# Substitutions in a nanobody against a (2Fe-2S)-binding protein

A leucine projects from a helix of the target, a (2Fe-2S)-binding protein from Pseudomonadota, and the starting nanobody surrounds it with framework and loop residues. Nearby, the binder's CDR3 pairs backbone to backbone with a target strand bearing acidic side chains.

Target sequence: MPLLIFRDHQGNQYDVEANCGDSVMNAAVLAGIDGILAECGGSLSCATCHAHVQPERFNELPEASSHEQAMLEGAVEPSQTSRLTCQIEVTDAMEGMIFTLPPSQY

Starting nanobody: EVQLVESGGGLVQPGGSLRLSCAASGRTDSIYSMGWYRQAPGKGRELVAGIKLIGDTTGYADSVKGRFTISRDNAKNTLYLQMNSLRPEDTAVYYCAFATGTRSGNRIHIKFYWGQGTLVTVSS

Folding the sequences together gives this model.
């Protein structure tokens, strides 16, 4: 079980023992992290599961699909490291990976 | 350790109803979040519904809103999922999950506990 690190805008850090095969969004939601809303449940019809991936590890992840990239254009505070966490599958290679939450999802 | 046992799965016709139960035992004092997840064959596990103990805040995946209701019984340490208006695409193994948290300074360490799953099949 890789340890995923979430950092919210308020300075809290969440060290989550995540399950491989789940989405990063699913881990954050079960963990009760308020910075991820997941209003569409991961169907790519909203951008409320947005997080910034730590820059030095961003390229370890599979590239975002064109649909995800289009949805990210509507996210709050998009950046070069932005991903929709519903589209990221947890793997053992992600041990210690840091996800920084935007100040809001709207 | 927390042990979770699901029950209530089965075969049901489209439009039917089922109620899933998840009984928790063991060290339950640090549980603060609970949820139901499901996994269809060949697909990833997806959120169905969640509930936070503080505020009793509930949330649902869009695909089940208006049809499913999550609830809990604190006295029995039991989580429920009432599933109405079932559709073939609801066919999956349903898992309950509980989250525990331990604060260490400015960090919160979070562990998950999962049940073994209960199969729901929606078919004519």
């Amino acid at each position: 079980m890789p340890l995923l690190i979430f950092r919210d805008h308020q300075g809290n850090q969440y060290d989550v023992e995540a399950n491989c095969g789940d989405s990063v969004m699913n881990a954050a939601v079960l963990a009760g992290i308020d910075g991820i809303l997941a209003e569409c449940g991961g169907s790519l019809s909203c951008a409320t599961c947005h997080a910034h991936v730590q820059p030095e590890r961003f390229n370890e992840l599979p590239e975002a699909s064109s649909h995800e990239q289009a949805m990210l254009e509507g996210a709050v505070e998009p950046s070069q490291t932005s991903r929709l966490t519903c589209q990221i599958e947890v793997t053992d290679a992600m041990e210690g990976m840091i996800f920084t939450l935007p100040p809001s999802q709207y | 350790e927390v042990q979770l046992v699901e029950s209530g799965g089965g075969l049901v016709q489209p439009g039917g109803s089922l109620r899933l139960s998840c009984a928790a035992s063991g060290r339950t004092d640090s549980i603060y979040s609970m949820g139901w997840y499901r996994q269809a064959p060949g697909k990833g596990r997806e959120l169905v519904a969640g509930i936070k103990l503080i505020g009793d805040t509930t949330g649902y995946a869009d695909s089940v809103k208006g049809r499913f209701t999550i609830s809990r019984d604190n006295a029995k340490n039991t989580l429920y999922l009432q599933m109405n208006s079932l559709r073939p695409e609801d066919t999956a193994v349903y898992y309950c999950a509980f989250a525990t948290g331990t604060r260490s300074g400015n960090r919160i360490h979070i562990k998950f506990y999962w049940g073994q799953g209960t199969l729901v099949t929606v078919s004519s």

All complexes here are modeled, and all binding outcomes are predictions rather than measurements. Numbering is sequential along each chain, not by an antibody scheme; the leucine is target L30. Substitutions are always in the binder. Each mutant is built on the working design, initially the starting nanobody, and replaces it only if predicted to bind better.

## 1. N106Q/I108R/I110R

These CDR3 residues pair with the target strand from Q13 to E17; both isoleucines pack against target Y14, and I110 also against V16 and A31. Judged against the working design, the mutant's predicted hold is looser. The pairing survives and new hydrogen bonds form with target Q10, Y14 and A31. Placing charges on a largely nonpolar patch may cost more than those bonds repay, though Q106 could also be responsible.

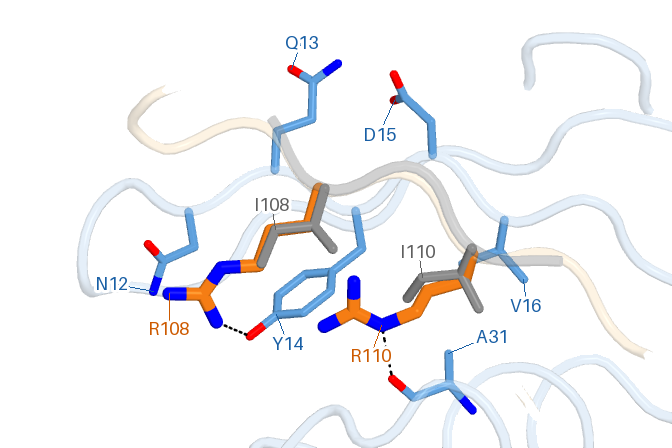
I110R and I108R near target Y14, V16 and A31, with old side chains gray, new ones orange and target residues blue. In every panel, a dashed line is a polar contact in that particular model; the discussion ignores those that don't recur across predictions.

## 2. Y32F/K52D/F112I

Y32 in CDR1 hydrogen-bonds to target A31, K52 in CDR2 forms a salt bridge with target D34, and F112 in CDR3 covers target V16, A27, L30 and A31. Together the substitutions leave predicted binding about where it was. The hydrogen bond and salt bridge disappear, and I112 reaches only V16 and L30. These losses seem affordable, unless the changes offset one another.

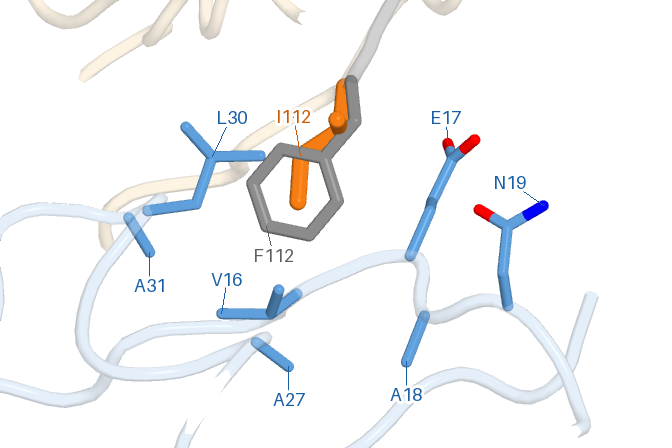
F112I beside target V16, A27, L30 and A31.

## 3. A99I/I110K

In CDR3, A99 rests against target L30, while I110 packs on target Y14, V16 and A31. This pair sharply lowers predicted affinity. The mutant cannot be placed reliably on the target, so its contacts are unknown. Crowding at L30 and a charge on nonpolar surface are both plausible causes.

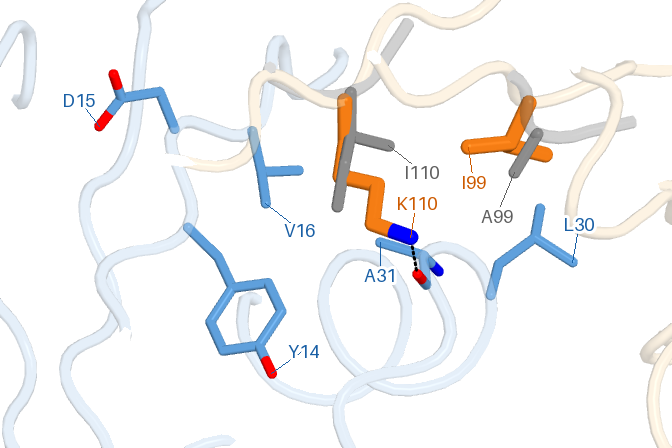
I110K and A99I with target Y14, V16, L30 and A31.

## 4. S33M/A97K/H109R

Binder S33 hydrogen-bonds to the backbone of target L30, A97 packs against that leucine, and H109 grazes target D15. Following these substitutions, the target is expected to be bound less well. R109 gains a salt bridge with target E17 and K97 bonds to the L30 backbone, but M33 loses serine's bond, and framework Y37 loses its bond to target N26. Longer side chains may disturb the fit around the helix.

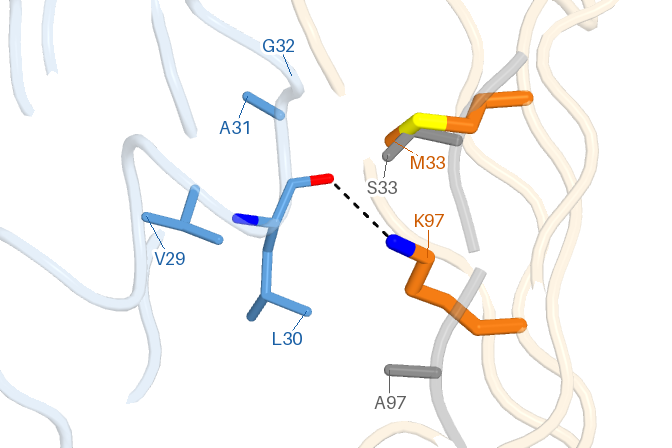
S33M and A97K near target V29, L30, A31 and G32.

## 5. G101V

G101 in CDR3 has no lasting contact with the target. Relative to the working design, valine greatly weakens the modeled association. It makes no steady contact either, yet others shift: binder R107 and K111 stop packing on target Q13 and E17, while binder I108 gains target N12. A branched side chain may distort the loop.

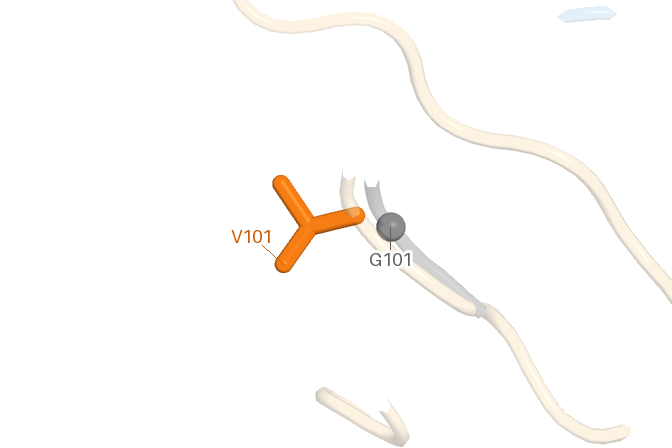
G101V, with no target residue close enough to be drawn.

## 6. N106R

Binder N106 pairs through its backbone with target Q13. Against the working design, the arginine mutant is predicted to be weaker. R106 keeps the pairing and adds contacts with target Q10 and G11, much as glutamine does in mutant 1. The contacts do not explain the decline; asparagine may better suit the loop's shape.

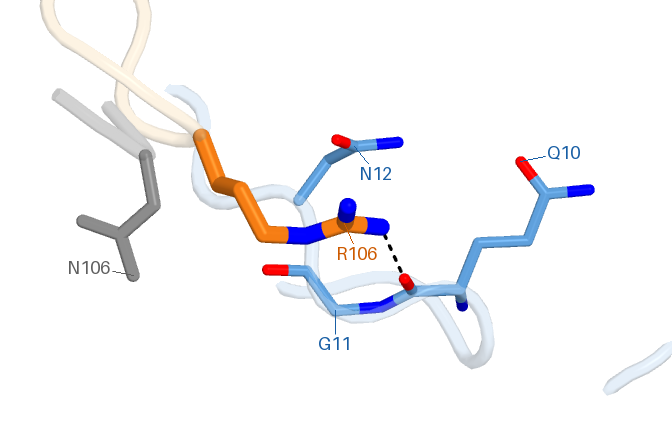
N106R near target Q10, G11 and N12.

## 7. G101A/F112L

Binder G101 makes no steady target contact, whereas F112 lies across target V16, A27, L30 and A31. The mutant's predicted hold is neither clearly firmer nor looser. L112 meets the same residues, and A101 still has no steady partner. Position 101 apparently has room for a methyl group, though not for valine.

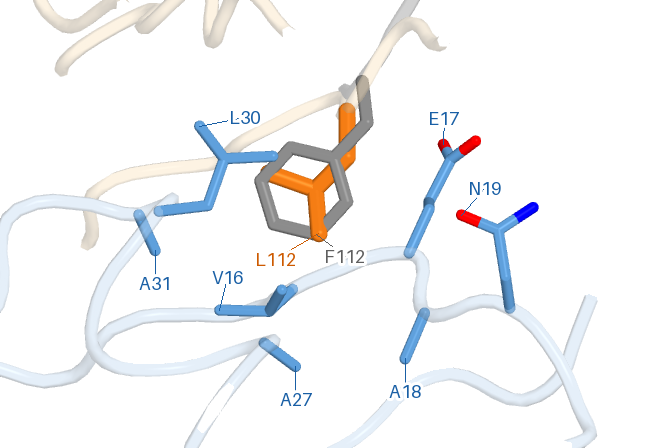
G101A/F112L, showing F112L against target V16, A27, L30 and A31.

## 8. K111E

K111 in CDR3 packs against target E17. Placed in the working design, glutamate shifts predicted binding unfavorably. E111 brings a negative charge close to E17, and repulsion is a likely cost in this setting.

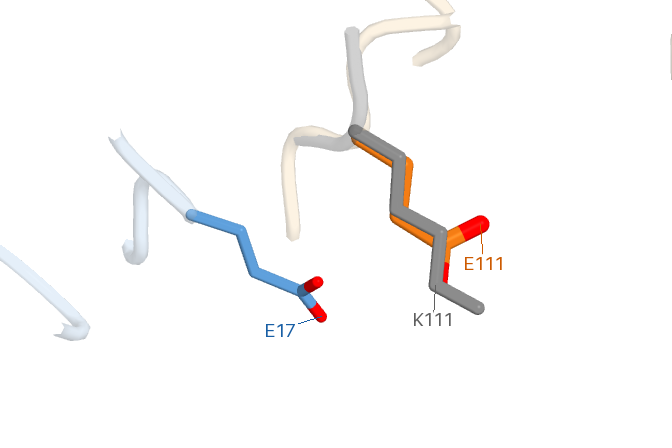
K111E beside target E17.

## 9. F112G

This substitution removes the binder ring that covers target V16, A27, L30 and A31. It keeps predicted affinity essentially unchanged. G112 only brushes L30, binder A97 no longer packs there, and binder Y32 and Y37 lose their bonds to target A31 and N26. Despite its broad contact, the ring seems to contribute little on balance.

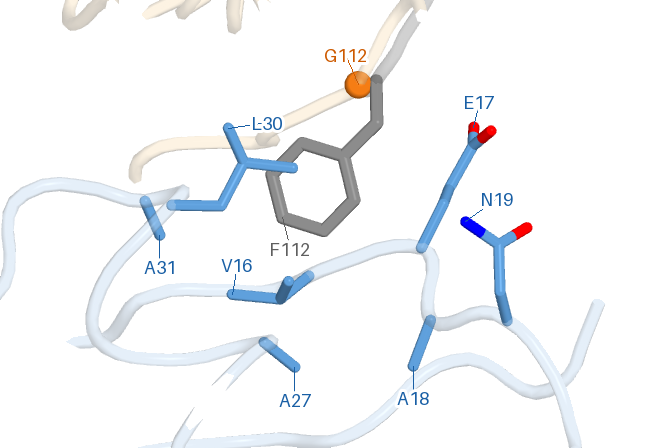
F112G near target V16, A27, L30 and A31.

## 10. S33N/A97Y/F112M

All three original binder residues meet target L30, S33 by a hydrogen bond and the others by packing. After the change, the target is predicted to be bound worse. Each replacement still contacts L30, but binder Y37 loses its bond to target N26, and binder I110 its backbone pairing with target E17. Since position 112 is tolerant, added bulk at 33 or 97 is the likelier cause.

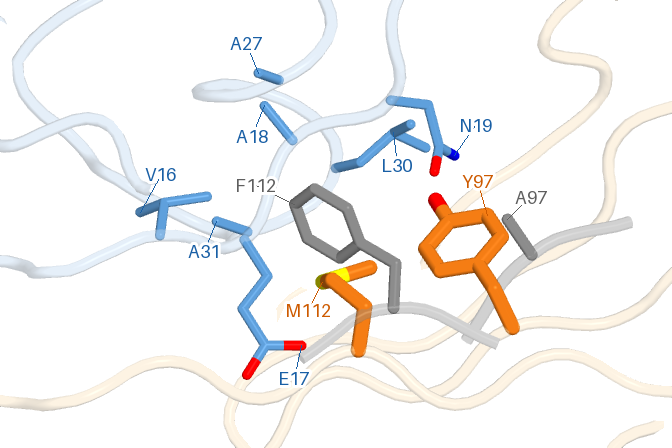
F112M and A97Y with target V16, A27, L30 and A31.

## 11. L53V/F112P

L53 in CDR2 has no steady target partner, while binder F112 spans target V16, A27, L30 and A31. The pair strengthens the modeled association and is carried forward. V53 likewise lacks a partner, and P112 packs on target E17 and L30. Proline may stiffen CDR3 in a useful shape, but its effect cannot be separated from that of V53.

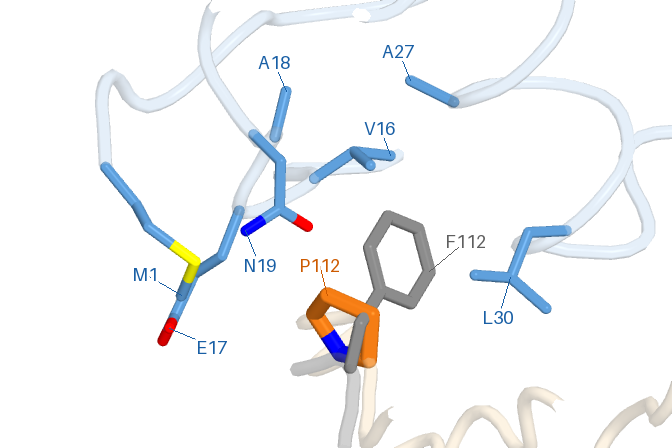
F112P near target V16, E17 and L30.

## 12. A99M

Binder A99 sets its methyl group against target L30. Compared with the new working design, the methionine mutant is predicted to be far weaker. M99 still touches L30, but framework Y37 and W114 lose their hydrogen bonds to target L30 and N19. The longer side chain probably pushes the helix out of its seat.

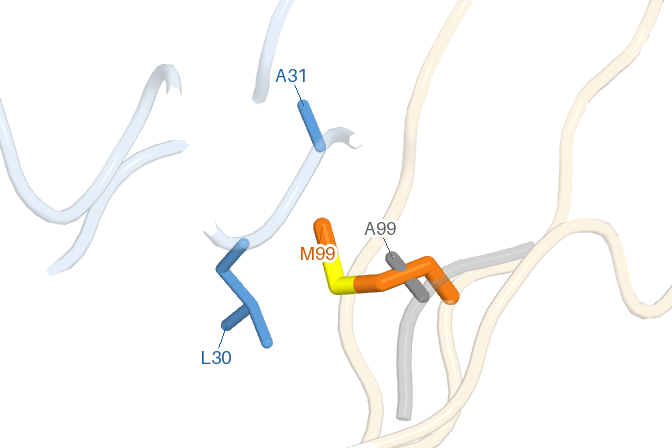
A99M beside target L30 and A31.

## 13. N106V/P112A

Binder N106 pairs with target Q13, and P112 touches target E17 and L30. Judged against the working design, this mutant has a looser predicted grip. V106 preserves the pairing, A112 keeps only L30, and binder W114 loses its bond to target N19. Either substitution could be responsible, perhaps by altering loop shape.

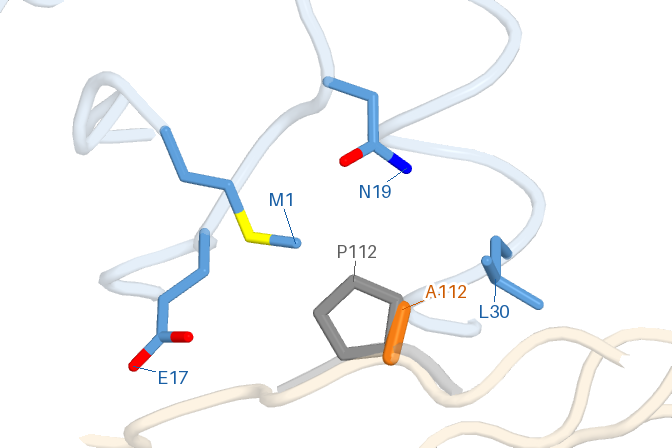
P112A near target E17, N19 and L30.

## 14. K111L

Binder K111 lies against target E17 without a salt bridge. Leucine shifts predicted binding favorably and joins the working design. L111 retains that packing, and binder H109 now packs on target D15. Lysine's charge seems unnecessary, and leucine may settle more readily against the hydrocarbon stem of E17.

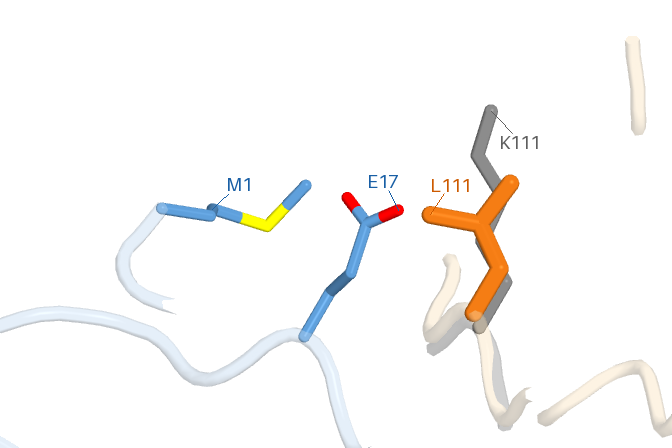
K111L beside target M1 and E17.

## 15. R107Y/L111Y

Binder R107 packs on target Q13 and forms a salt bridge with D15, while L111 rests on target E17. The tyrosines leave expected affinity about the same. Both keep the packing; the salt bridge is lost, and binder I108 gains target N12. The bridge may be worth little, or its loss may be compensated.

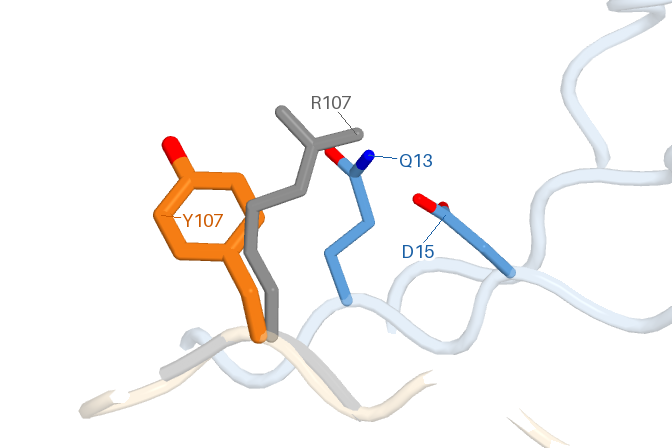
R107Y beside target Q13 and D15.

## 16. A99P

Binder A99 packs against target L30. With proline there, the target is predicted to be bound far worse. P99 keeps the contact, but binder Y37 loses its bond to the L30 backbone, as it does with methionine. A new bond from binder D62 to target S43 does not compensate. Proline's ring and constrained backbone probably fit this tight spot poorly.

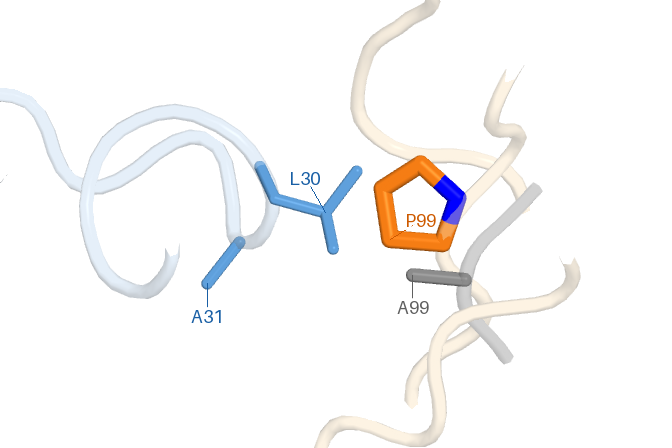
A99P beside target L30 and A31.

## 17. Y32S/I110V/L111E

In the working design, Y32 touches target A31, I110 packs on target V16 and A31 while pairing with the strand, and L111 meets target E17. These substitutions strengthen the predicted association, and all are kept. S32 has no steady contact, V110 preserves isoleucine's contacts, and E111 packs on E17 despite their like charges. The contacts do not explain the gain. Given mutant 8, the smaller residues may outweigh a cost at 111, or the altered loop may accommodate glutamate better.

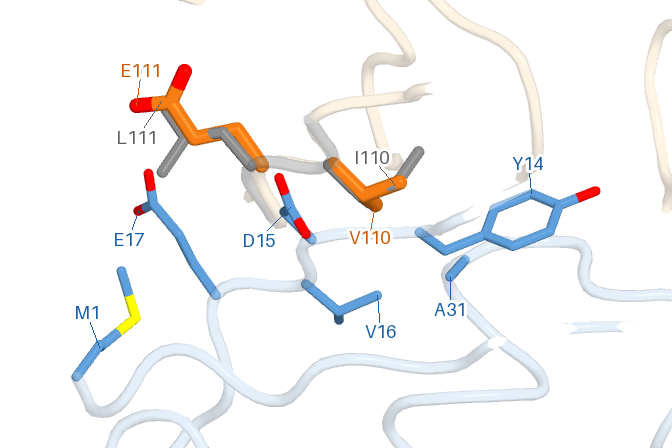
I110V and L111E with target V16, E17 and A31.

## 18. R107G/V110P

Binder R107 meets target Q13 and D15, and V110 pairs through its backbone with target D15 and E17. Against the working design, the mutant is predicted to be much weaker. No reliable bound arrangement emerges. Proline lacks the amide hydrogen needed for this pairing, a likely cause, although glycine may also loosen the loop.

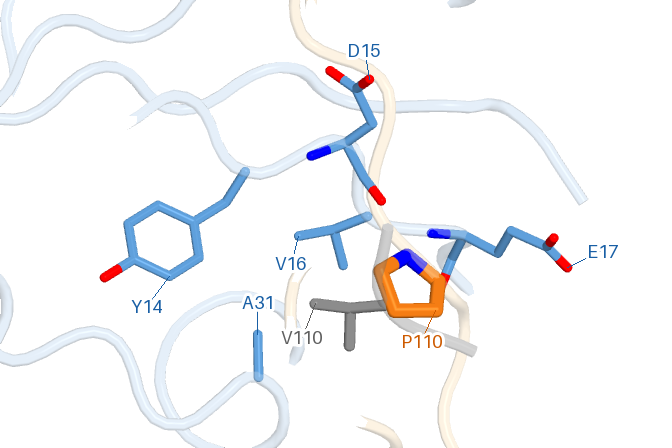
V110P, laid onto the earlier design's pose, with target D15, V16 and E17.

## What the target asks of a binder

The best design overall is mutant 17, which differs from the start by Y32S/L53V/I110V/K111E/F112P. It is predicted to bind far better than the starting nanobody, with a confidently modeled interface.

Final nanobody: EVQLVESGGGLVQPGGSLRLSCAASGRTDSISSMGWYRQAPGKGRELVAGIKVIGDTTGYADSVKGRFTISRDNAKNTLYLQMNSLRPEDTAVYYCAFATGTRSGNRIHVEPYWGQGTLVTVSS

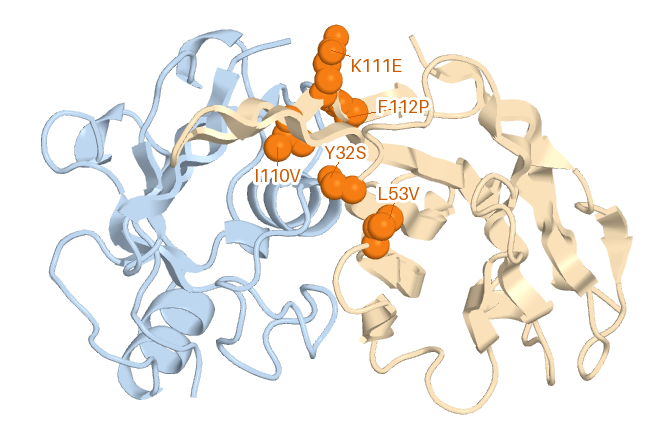
The final complex, with the target pale blue, the binder pale orange and side chains that differ from the start as orange spheres.

The predictions favor a close fit around target L30, with alanine at binder position 99 and probably small residues at 33 and 97. Framework Y37, R45, L47 and W114 support this part of the interface but are never varied.

Along the target strand, they favor intact backbone pairing through binder 106, 108 and 110, with asparagine at 106, isoleucine at 108 and valine or isoleucine at 110. Position 101 does best with glycine or alanine. Position 112 needs no aromatic ring, and proline there accompanies a predicted gain. At 111, leucine improves on lysine, whereas glutamate appears in an improved design only alongside other changes.

The changes to avoid are bulk or proline at 99, valine at 101 and, less certainly, charge at 108 or 110 and proline at 110. Additional hydrogen bonds and salt bridges do not by themselves bring better predicted binding.